Fitting an antibody to an acidic face of TonB

A protein surface that mixes acidic side chains with nonpolar patches sets a binder two tasks. It has to cover the greasy parts closely, and it has to leave each charged group either in water or beside a polar partner. The target here was such a surface on TonB from Marinobacter, and the binder was an antibody Fv.

The target sequence: MEKGPEQEAAGEEADNEDSQDAVELKNAGNSADVDSYLSKLSRHLARYYEYPRRARRLGQQGTPVIVFEFNRAGELIDHSLRDSSGHELLDDAAREMLTQAAPLPEVPDDMRGNTFTYALPVRFSLR

The starting heavy and light chains: VH: QVQLVQSGAEVKKPGASVKVSCKASGYTFTNYLINWMRQAPGQGLEWMGWIAPNNGGATYADKFQGRVTFTLDTSISTAYMELSRLRSDDTAVYYCARSSSDGPGGLLYWGQGTLVTVSS VL: DVVMTQSPLSLPVTLGQPASISCRSSQSLLTSFGKSLLHWYLQKPGQSPQLLIYLASNRFSGVPDRFSGSGSGTDFTLKISRVEAEDVGVYYCMQNRYKRQTFGQGTKLEIK

Backbone model:
């Protein structure tokens, strides 16, 4: 029986809750548990979303992507701008939304990992 | 300016409970965790846990699980730490502290400390 | 819990001489973005702790440049290039990389 590439990729994932490496949130549980948590996270973050007034007046639009790491209790432990929107005001607004929303929702016990990463697109569009 | 002001010193007997307050000012209270630490006389700092003012969630160090409770009164920007079933080795200065503004940059803002003495 | 181990625990230093304090973590403190969530505090006699160095190597505002932090992952060092009388106190390293935050045992710096 020949091993498939999937087995090798699975062997590279952190599978120990006490492991030092963060777990990508999508891999922390089955798809139903992950989707339930992402829905809760999205709803929580939406409370802190704000289109900067100056960016709106200047007609600036875009979708910066923020990658962040947080622990099971929802404490934000790091973040980075992965993709710029092309506008500093929008990029800063995305970072501010995330930092003001911390702590994020607690990660349920049935999802595994000590810390988690997630890439969040933050859409700024004018109608 | 960010300021954390704690309640005054307390003397308690073994078996009693103590509740220490930490009143915050100079920032949006619900945006940052409140951490609790203690320091026994002549000893090092010990983290007890934190509470999240935005939702009331809390995390406790294993040593204190079941004896400590963190609570909040967000209307007056105040956090509380209650430690029950006190023992003589709970004699310590208790501190509250808030994280820095840029995420996990450490505990920048500390209260002045509250001495709790447990003696018969 | 992550164990933070400081060395030495007692550090007598001649005024004006350098001092060095080691902190080792039982688990890596690196984030996915290359930051080490390791912070240094000084507790002067009779005072609350105060932040000196955050994220392993960044001096907090108002901290003299004779203080420097270095290291990454599990091994960290705080250095004082020339010890002054006001540097007396207990130095703590602390990690908040994980859910349960932990301090080192403390290093008591004294002028001999």
């Amino acid at each position: 029986m020949e091993k498939g590439p999937e087995q090798e990729a699975a062997g590279e994932e952190a599978d120990n809750e006490d492991s030092q490496d963060a777990v990508e949130l999508k891999n922390a549980g089955n798809s139903a548990d992950v989707d339930s948590y992402l829905s809760k996270l999205s709803r929580h973050l939406a409370r802190y979303y704000e289109y900067p007034r100056r960016a709106r007046r200047l007609g600036q639009q875009g979708t910066p992507v923020i990658v962040f790491e947080f622990n099971r209790a929802g404490e934000l432990i790091d973040h980075s701008l992965r993709d710029s929107s092309g506008h500093e005001l929008l990029d800063d607004a995305a970072r501010e939304m995330l930092t003001q929303a911390a702590p994020l929702p607690e990660v349920p016990d049935d999802m595994r990992g000590n810390t988690f990463t997630y890439a969040l697109p933050v859409r700024f569009s004018l109608r | 300016q960010v300021q954390l002001v704690q309640s005054g010193a307390e003397v308690k007997k073994p078996g009693a409970s103590v509740k220490v307050s930490c009143k915050a000012s100079g920032y949006t209270f619900t945006n940052y965790l409140i951490n609790w630490m203690r320091q026994a006389p002549g000893q090092g700092l010990e983290w007890m846990g934190w509470i999240a003012p935005n939702n009331g969630g809390a995390t406790y160090a294993d040593k204190f699980q079941g004896r400590v409770t963190f609570t909040l009164d967000t209307s007056i920007s105040t956090a509380y730490m209650e430690l029950s079933r006190l023992r003589s080795d709970d004699t310590a200065v208790y501190y509250c502290a808030r994280s820095s503004s840029d995420g996990p940059g450490g505990l920048l803002y500390w209260g002045q400390g509250t001495l709790v003495t447990v003696s018969s | 819990d992550v164990v933070m181990t400081q060395s030495p625990l007692s550090l007598p230093v001649t005024l004006g001489q350098p001092a060095s304090i080691s902190c080792r973590s039982s688990q890596s403190l690196l984030t996915s973005f290359g930051k080490s969530l390791l912070h240094w505090y000084l507790q002067k006699p009779g005072q609350s702790p105060q932040l000196l160095i955050y994220l392993a190597s960044n001096r907090f505002s108002g901290v003299p440049d004779r203080f420097s932090g270095s290291g990454s992952g599990t091994d960290f060092t705080l250095k004082i290039s020339r010890v002054e009388a006001e540097d007396v106190g207990v130095y703590y390293c602390m990690q908040n990389r994980y859910k349960r935050q932990t301090f080192g045992q403390g290093t008591k710096l004294e002028i001999k």

Residues are numbered sequentially along each chain, not by an antibody convention. Each round made one change to the incumbent, the best design up to that point. Every structure and outcome reflects how a prediction model saw the interface, and none was measured in a lab.

Round 1 changed light K to N at position 35, in CDR-L1, and the variant scored below the incumbent. The lysine had rested against target D78 and formed a salt bridge with it. With asparagine, the model could not place the binder reliably. A shorter, neutral side chain probably could not replace that charge pair, and the lysine stayed.

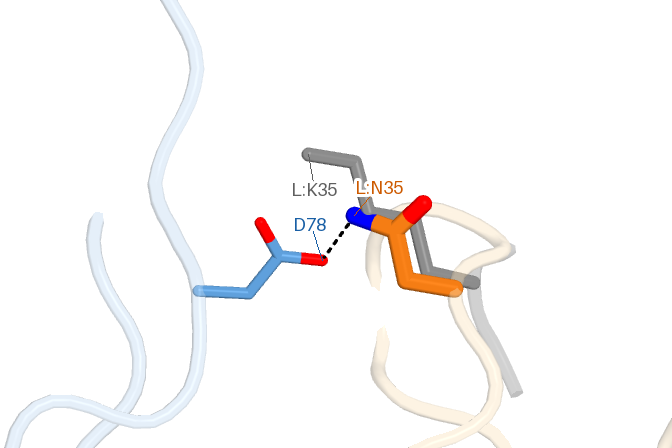
Light K to N at position 35 near target D78, with the old side chain in gray, the new one in orange and the target in blue. Here and below, any dashes link polar atoms that lie close in one sampled model; some don't hold up in repeat predictions, and the text doesn't count them.

Round 2 changed heavy D to S at position 102, in CDR-H3, which was predicted to stabilize the complex. Neither residue held a steady target contact in this comparison, though heavy T59 gained packing against target A73. Removing a negative charge near an acidic target may have helped, but the contacts do not establish that. The serine was carried forward.

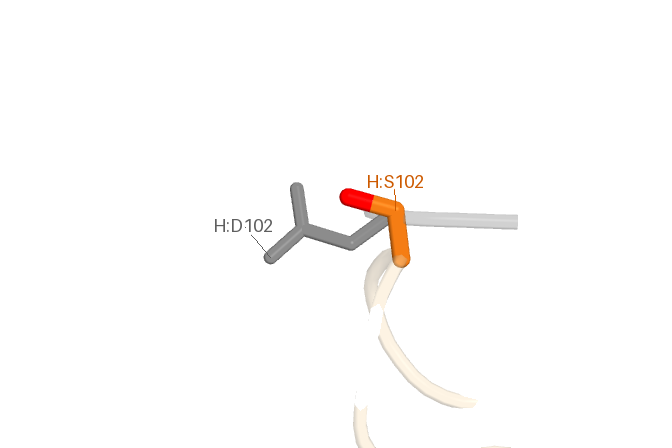
Heavy D to S at position 102, with no target residue close enough to draw.

In round 3, light T to F at position 31 scored far below the incumbent. This CDR-L1 threonine had been lying against target I77, and the variant had no dependable binding arrangement. A phenyl ring was probably too bulky for a space suited to a small, partly polar side chain. Threonine remained.

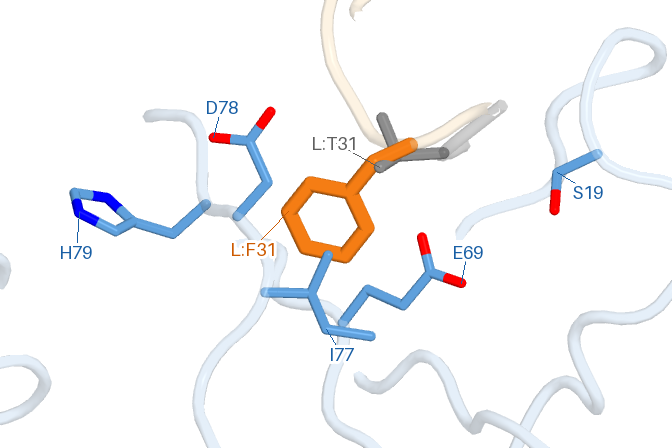
Light T to F at position 31, laid onto the earlier pose, near target E69, I77 and D78.

Round 4 changed light K to H at position 35 and was predicted to destabilize the complex severely. The lysine's salt bridge to target D78 gave way to an uncertain placement of the whole binder. Histidine, like asparagine, is shorter than lysine, and it is mostly uncharged at neutral pH, so it likely made a poor partner for the carboxylate. It was dropped.

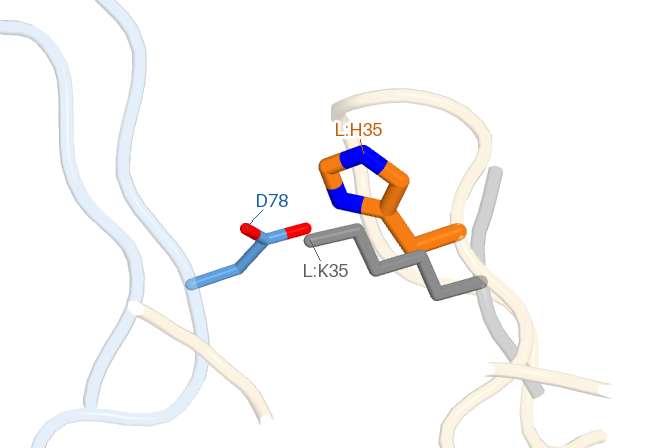
Light K to H at position 35, beside target D78.

Round 5 brought heavy L to Y at position 33, in CDR-H1, and scored above the incumbent. The leucine had touched target P103, while the tyrosine lay against both P103 and E75. Aromatic rings pack well on proline, and a hydroxyl tip is at home near an acid, which may explain the gain. Light K99 lost a salt bridge to target E106, but the tyrosine design still became the incumbent.

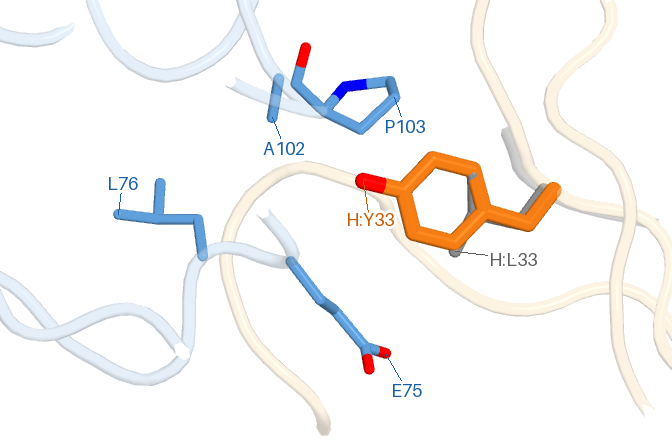
Heavy L to Y at position 33, with target E75, L76, A102 and P103.

In round 6, light K to R at position 35 scored far below the incumbent. Arginine preserved the positive charge that had paired with target D78, yet the model found no convincing way to seat the binder. Taken with asparagine and histidine, this suggested that the site needed lysine's slim, flexible shape as well as its charge. Lysine was kept.

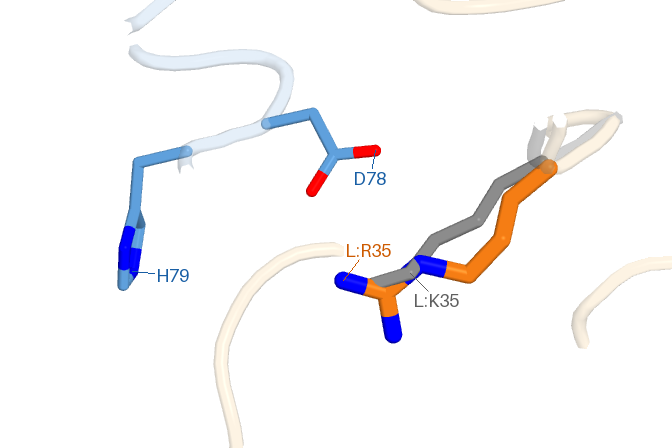
Light K to R at position 35, laid onto the earlier pose, near target D78 and H79.

Round 7 changed light R to Y at position 97, in CDR-L3, and was predicted to destabilize the complex strongly. Arginine had formed a salt bridge with target E69, hydrogen bonded to the Q20 backbone, and both bonded to and packed against T115. Tyrosine made hydrogen bonds to target S19, E69 and T115 and pressed on E69, I77 and T115. Elsewhere, however, light Y98 lost its packing on target T115 and light Q101 its hydrogen bond to target E75. The rigid ring may have won its contacts at its neighbors' expense, and it was not retained.

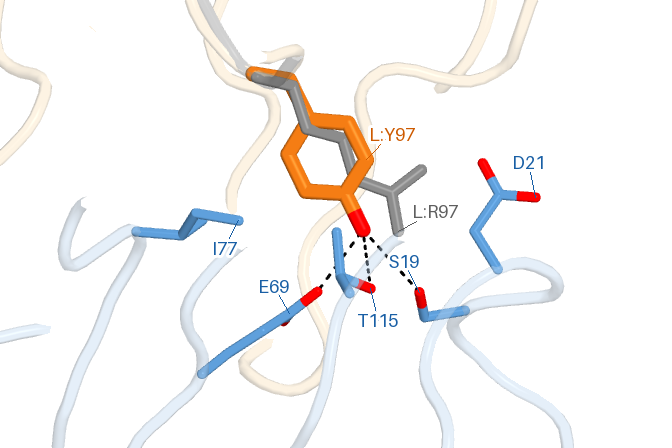
Light R to Y at position 97, with the old binder laid onto the new pose, near target S19, E69, I77 and T115.

Round 8 tried light F to L at position 33, and the result scored far below the incumbent. This CDR-L1 phenylalanine had spread across the target's strands, touching V67, F68, D78, H79 and S80. Leucine left the binding geometry unresolved. It is also hydrophobic, but presumably could not cover that surface as a broad, flat ring did. Phenylalanine stayed.

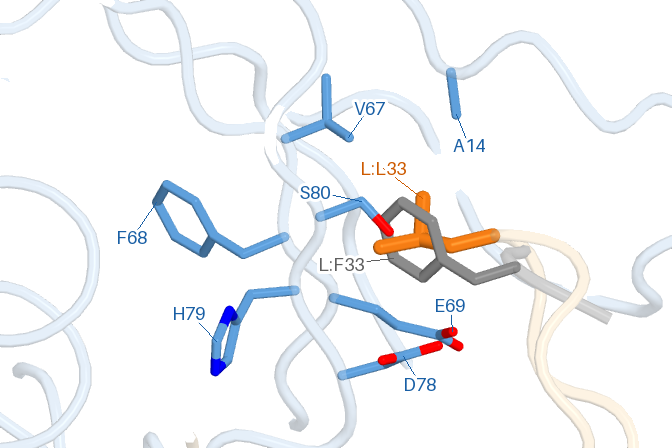
Light F to L at position 33, among target V67, F68, D78, H79 and S80.

In round 9, light R to L at position 97 was predicted to stabilize the complex. Arginine's salt bridge to target E69 and its hydrogen bonds to Q20 and T115 disappeared. Leucine instead settled against target I77 and T115, while its backbone hydrogen bonded to target N71. A compact nonpolar side chain may have suited this spot better than either a large ring or a charge that had to shed water. Leucine joined the incumbent.

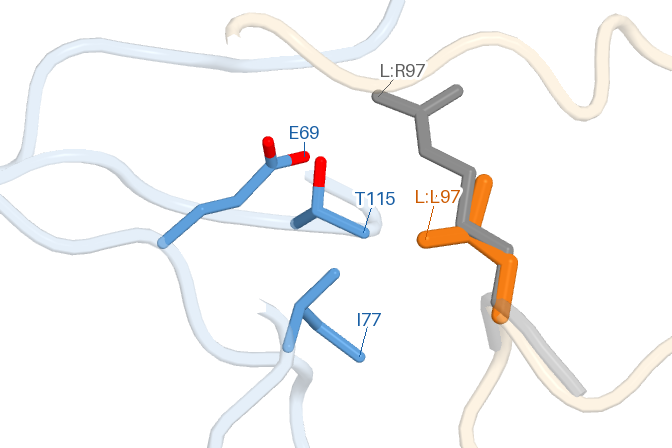
Light R to L at position 97, with the old binder laid onto the new pose, near target E69, I77 and T115.

Round 10 changed light L to F at position 97 and scored far below the incumbent. Where leucine had fitted against target I77 and T115, phenylalanine yielded no trustworthy arrangement. Both aromatic residues had now fared badly here, pointing to a limit on size or shape. Leucine held its place.

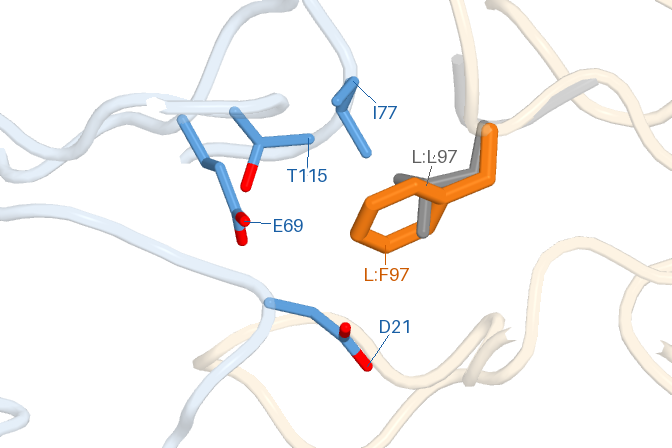
Light L to F at position 97, with target D21, E69, I77 and T115.

Round 11, light G to S at position 34 in CDR-L1, was predicted to destabilize the complex. Neither residue consistently touched the target, but the binder shifted and light Y98 lost its hydrogen bond to target D21. Glycine permits backbone angles that other residues resist, and it may have helped position light F33 and K35 on either side. It was left in place.

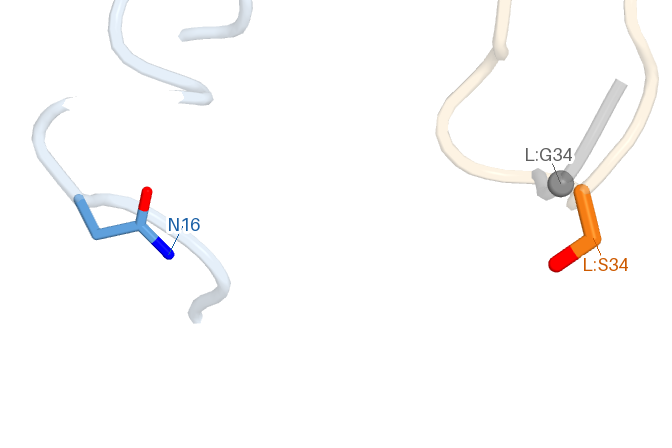
Light G to S at position 34, near target N16.

Round 12 changed light L to I at position 55, in CDR-L2, and scored about level with the incumbent. Neither side chain had a lasting contact with the target, so moving a methyl branch plausibly mattered little. The incumbent kept its leucine.

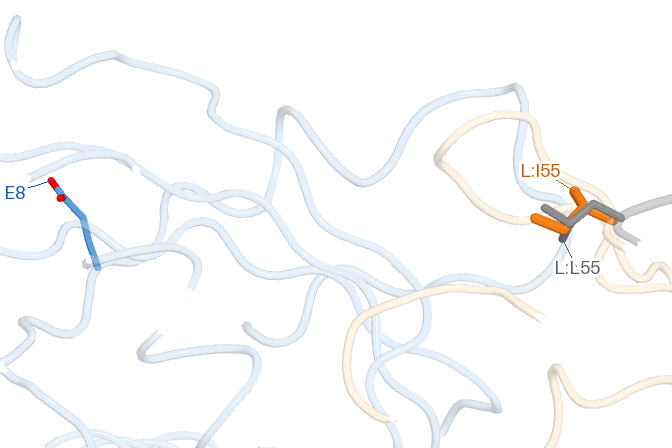
Light L to I at position 55, with target E8.

In round 13, light Y to F at position 54 left the predicted stability essentially unchanged. This framework position made no persistent target contact with either ring, suggesting that the hydroxyl contributed little to the interface. The change was not carried forward.

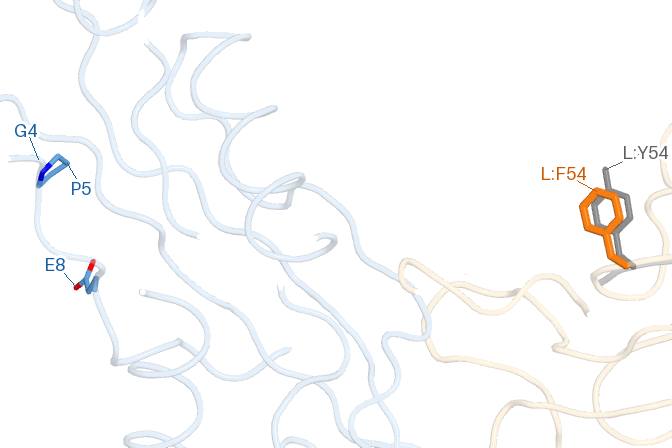
Light Y to F at position 54, with target G4, P5 and E8.

Round 14 changed light K to L at position 99, in CDR-L3, which was predicted to destabilize the complex greatly. Lysine had lain along target R72 and A73, and with leucine the model could not settle on a binding position. Lysine can pack with its carbon chain while holding its charged tip in water, a combination that branched, nonpolar leucine probably could not match. Lysine remained.

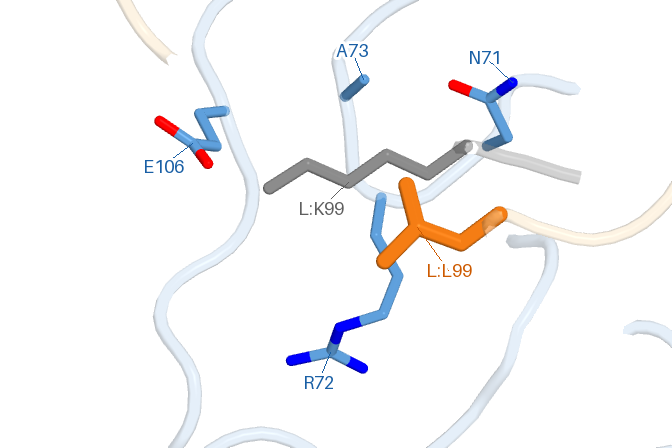
Light K to L at position 99, near target N71, R72, A73 and E106.

Round 15 tried light L to Y at position 55 and scored far below the incumbent. Leucine had made no regular target contact, whereas tyrosine hydrogen bonded to target E75, and the binder shifted. Heavy Y33 left target E75 and P103 to touch A73 and hydrogen bond to the R72 backbone. Heavy W50 also lost target E75, while heavy Y32 picked up target P103. The new bond seemed to come at the cost of better heavy chain packing, and the change was discarded.

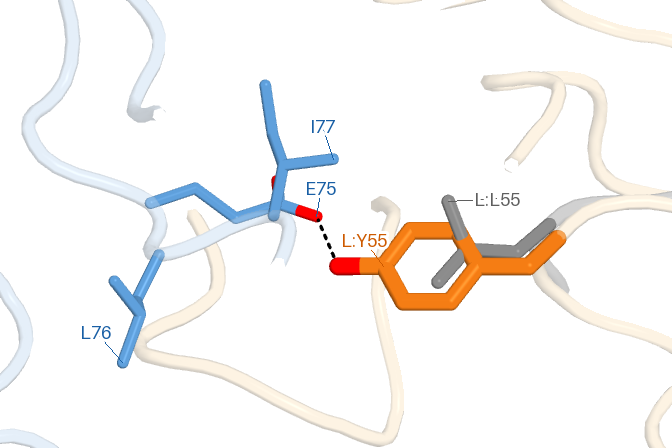
Light L to Y at position 55, with the old binder laid onto the new pose, near target E75, L76 and I77.

The best design overall was the incumbent from round 9, combining heavy D to S at position 102, heavy L to Y at position 33 and light R to L at position 97. It scored far above the start, and its interface was predicted with confidence.

Its sequences: VH: QVQLVQSGAEVKKPGASVKVSCKASGYTFTNYYINWMRQAPGQGLEWMGWIAPNNGGATYADKFQGRVTFTLDTSISTAYMELSRLRSDDTAVYYCARSSSSGPGGLLYWGQGTLVTVSS VL: DVVMTQSPLSLPVTLGQPASISCRSSQSLLTSFGKSLLHWYLQKPGQSPQLLIYLASNRFSGVPDRFSGSGSGTDFTLKISRVEAEDVGVYYCMQNLYKRQTFGQGTKLEIK

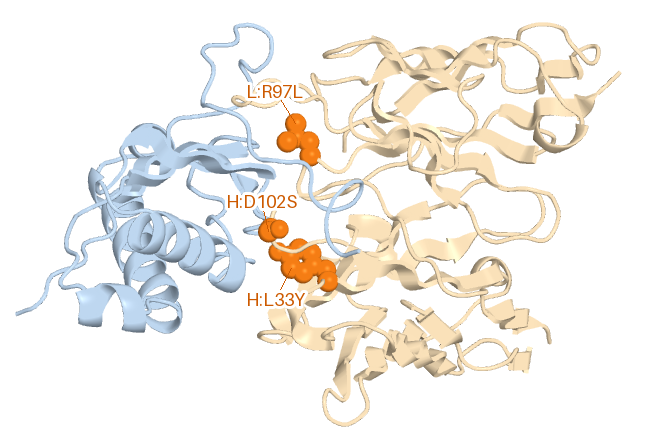
The whole final complex, with the target in pale blue, the binder in pale orange and the side chains that differ from the start as orange spheres.

Along the target's strands, the predictions favored a closely fitted light chain: a flat aromatic at 33, glycine at 34, lysine at 35 for target D78, and a small residue at 31 beside target I77. Light S32 supplied hydrogen bonds to target E69. In CDR-L3, they favored a medium aliphatic side chain at light 97 against target I77 and T115, and lysine at light 99 along target R72 and A73.

On the heavy chain, they favored tyrosine at 33, which joined heavy W50 over target E75 and P103, and serine over aspartate at 102, which touched target T99 in the final model. They argued against aromatic rings at light 31, 55 and 97, and against assuming that similar chemistry was enough at light 33 or 35. Extra hydrogen bonds were not rewarded when they came with a loss of the surrounding fit.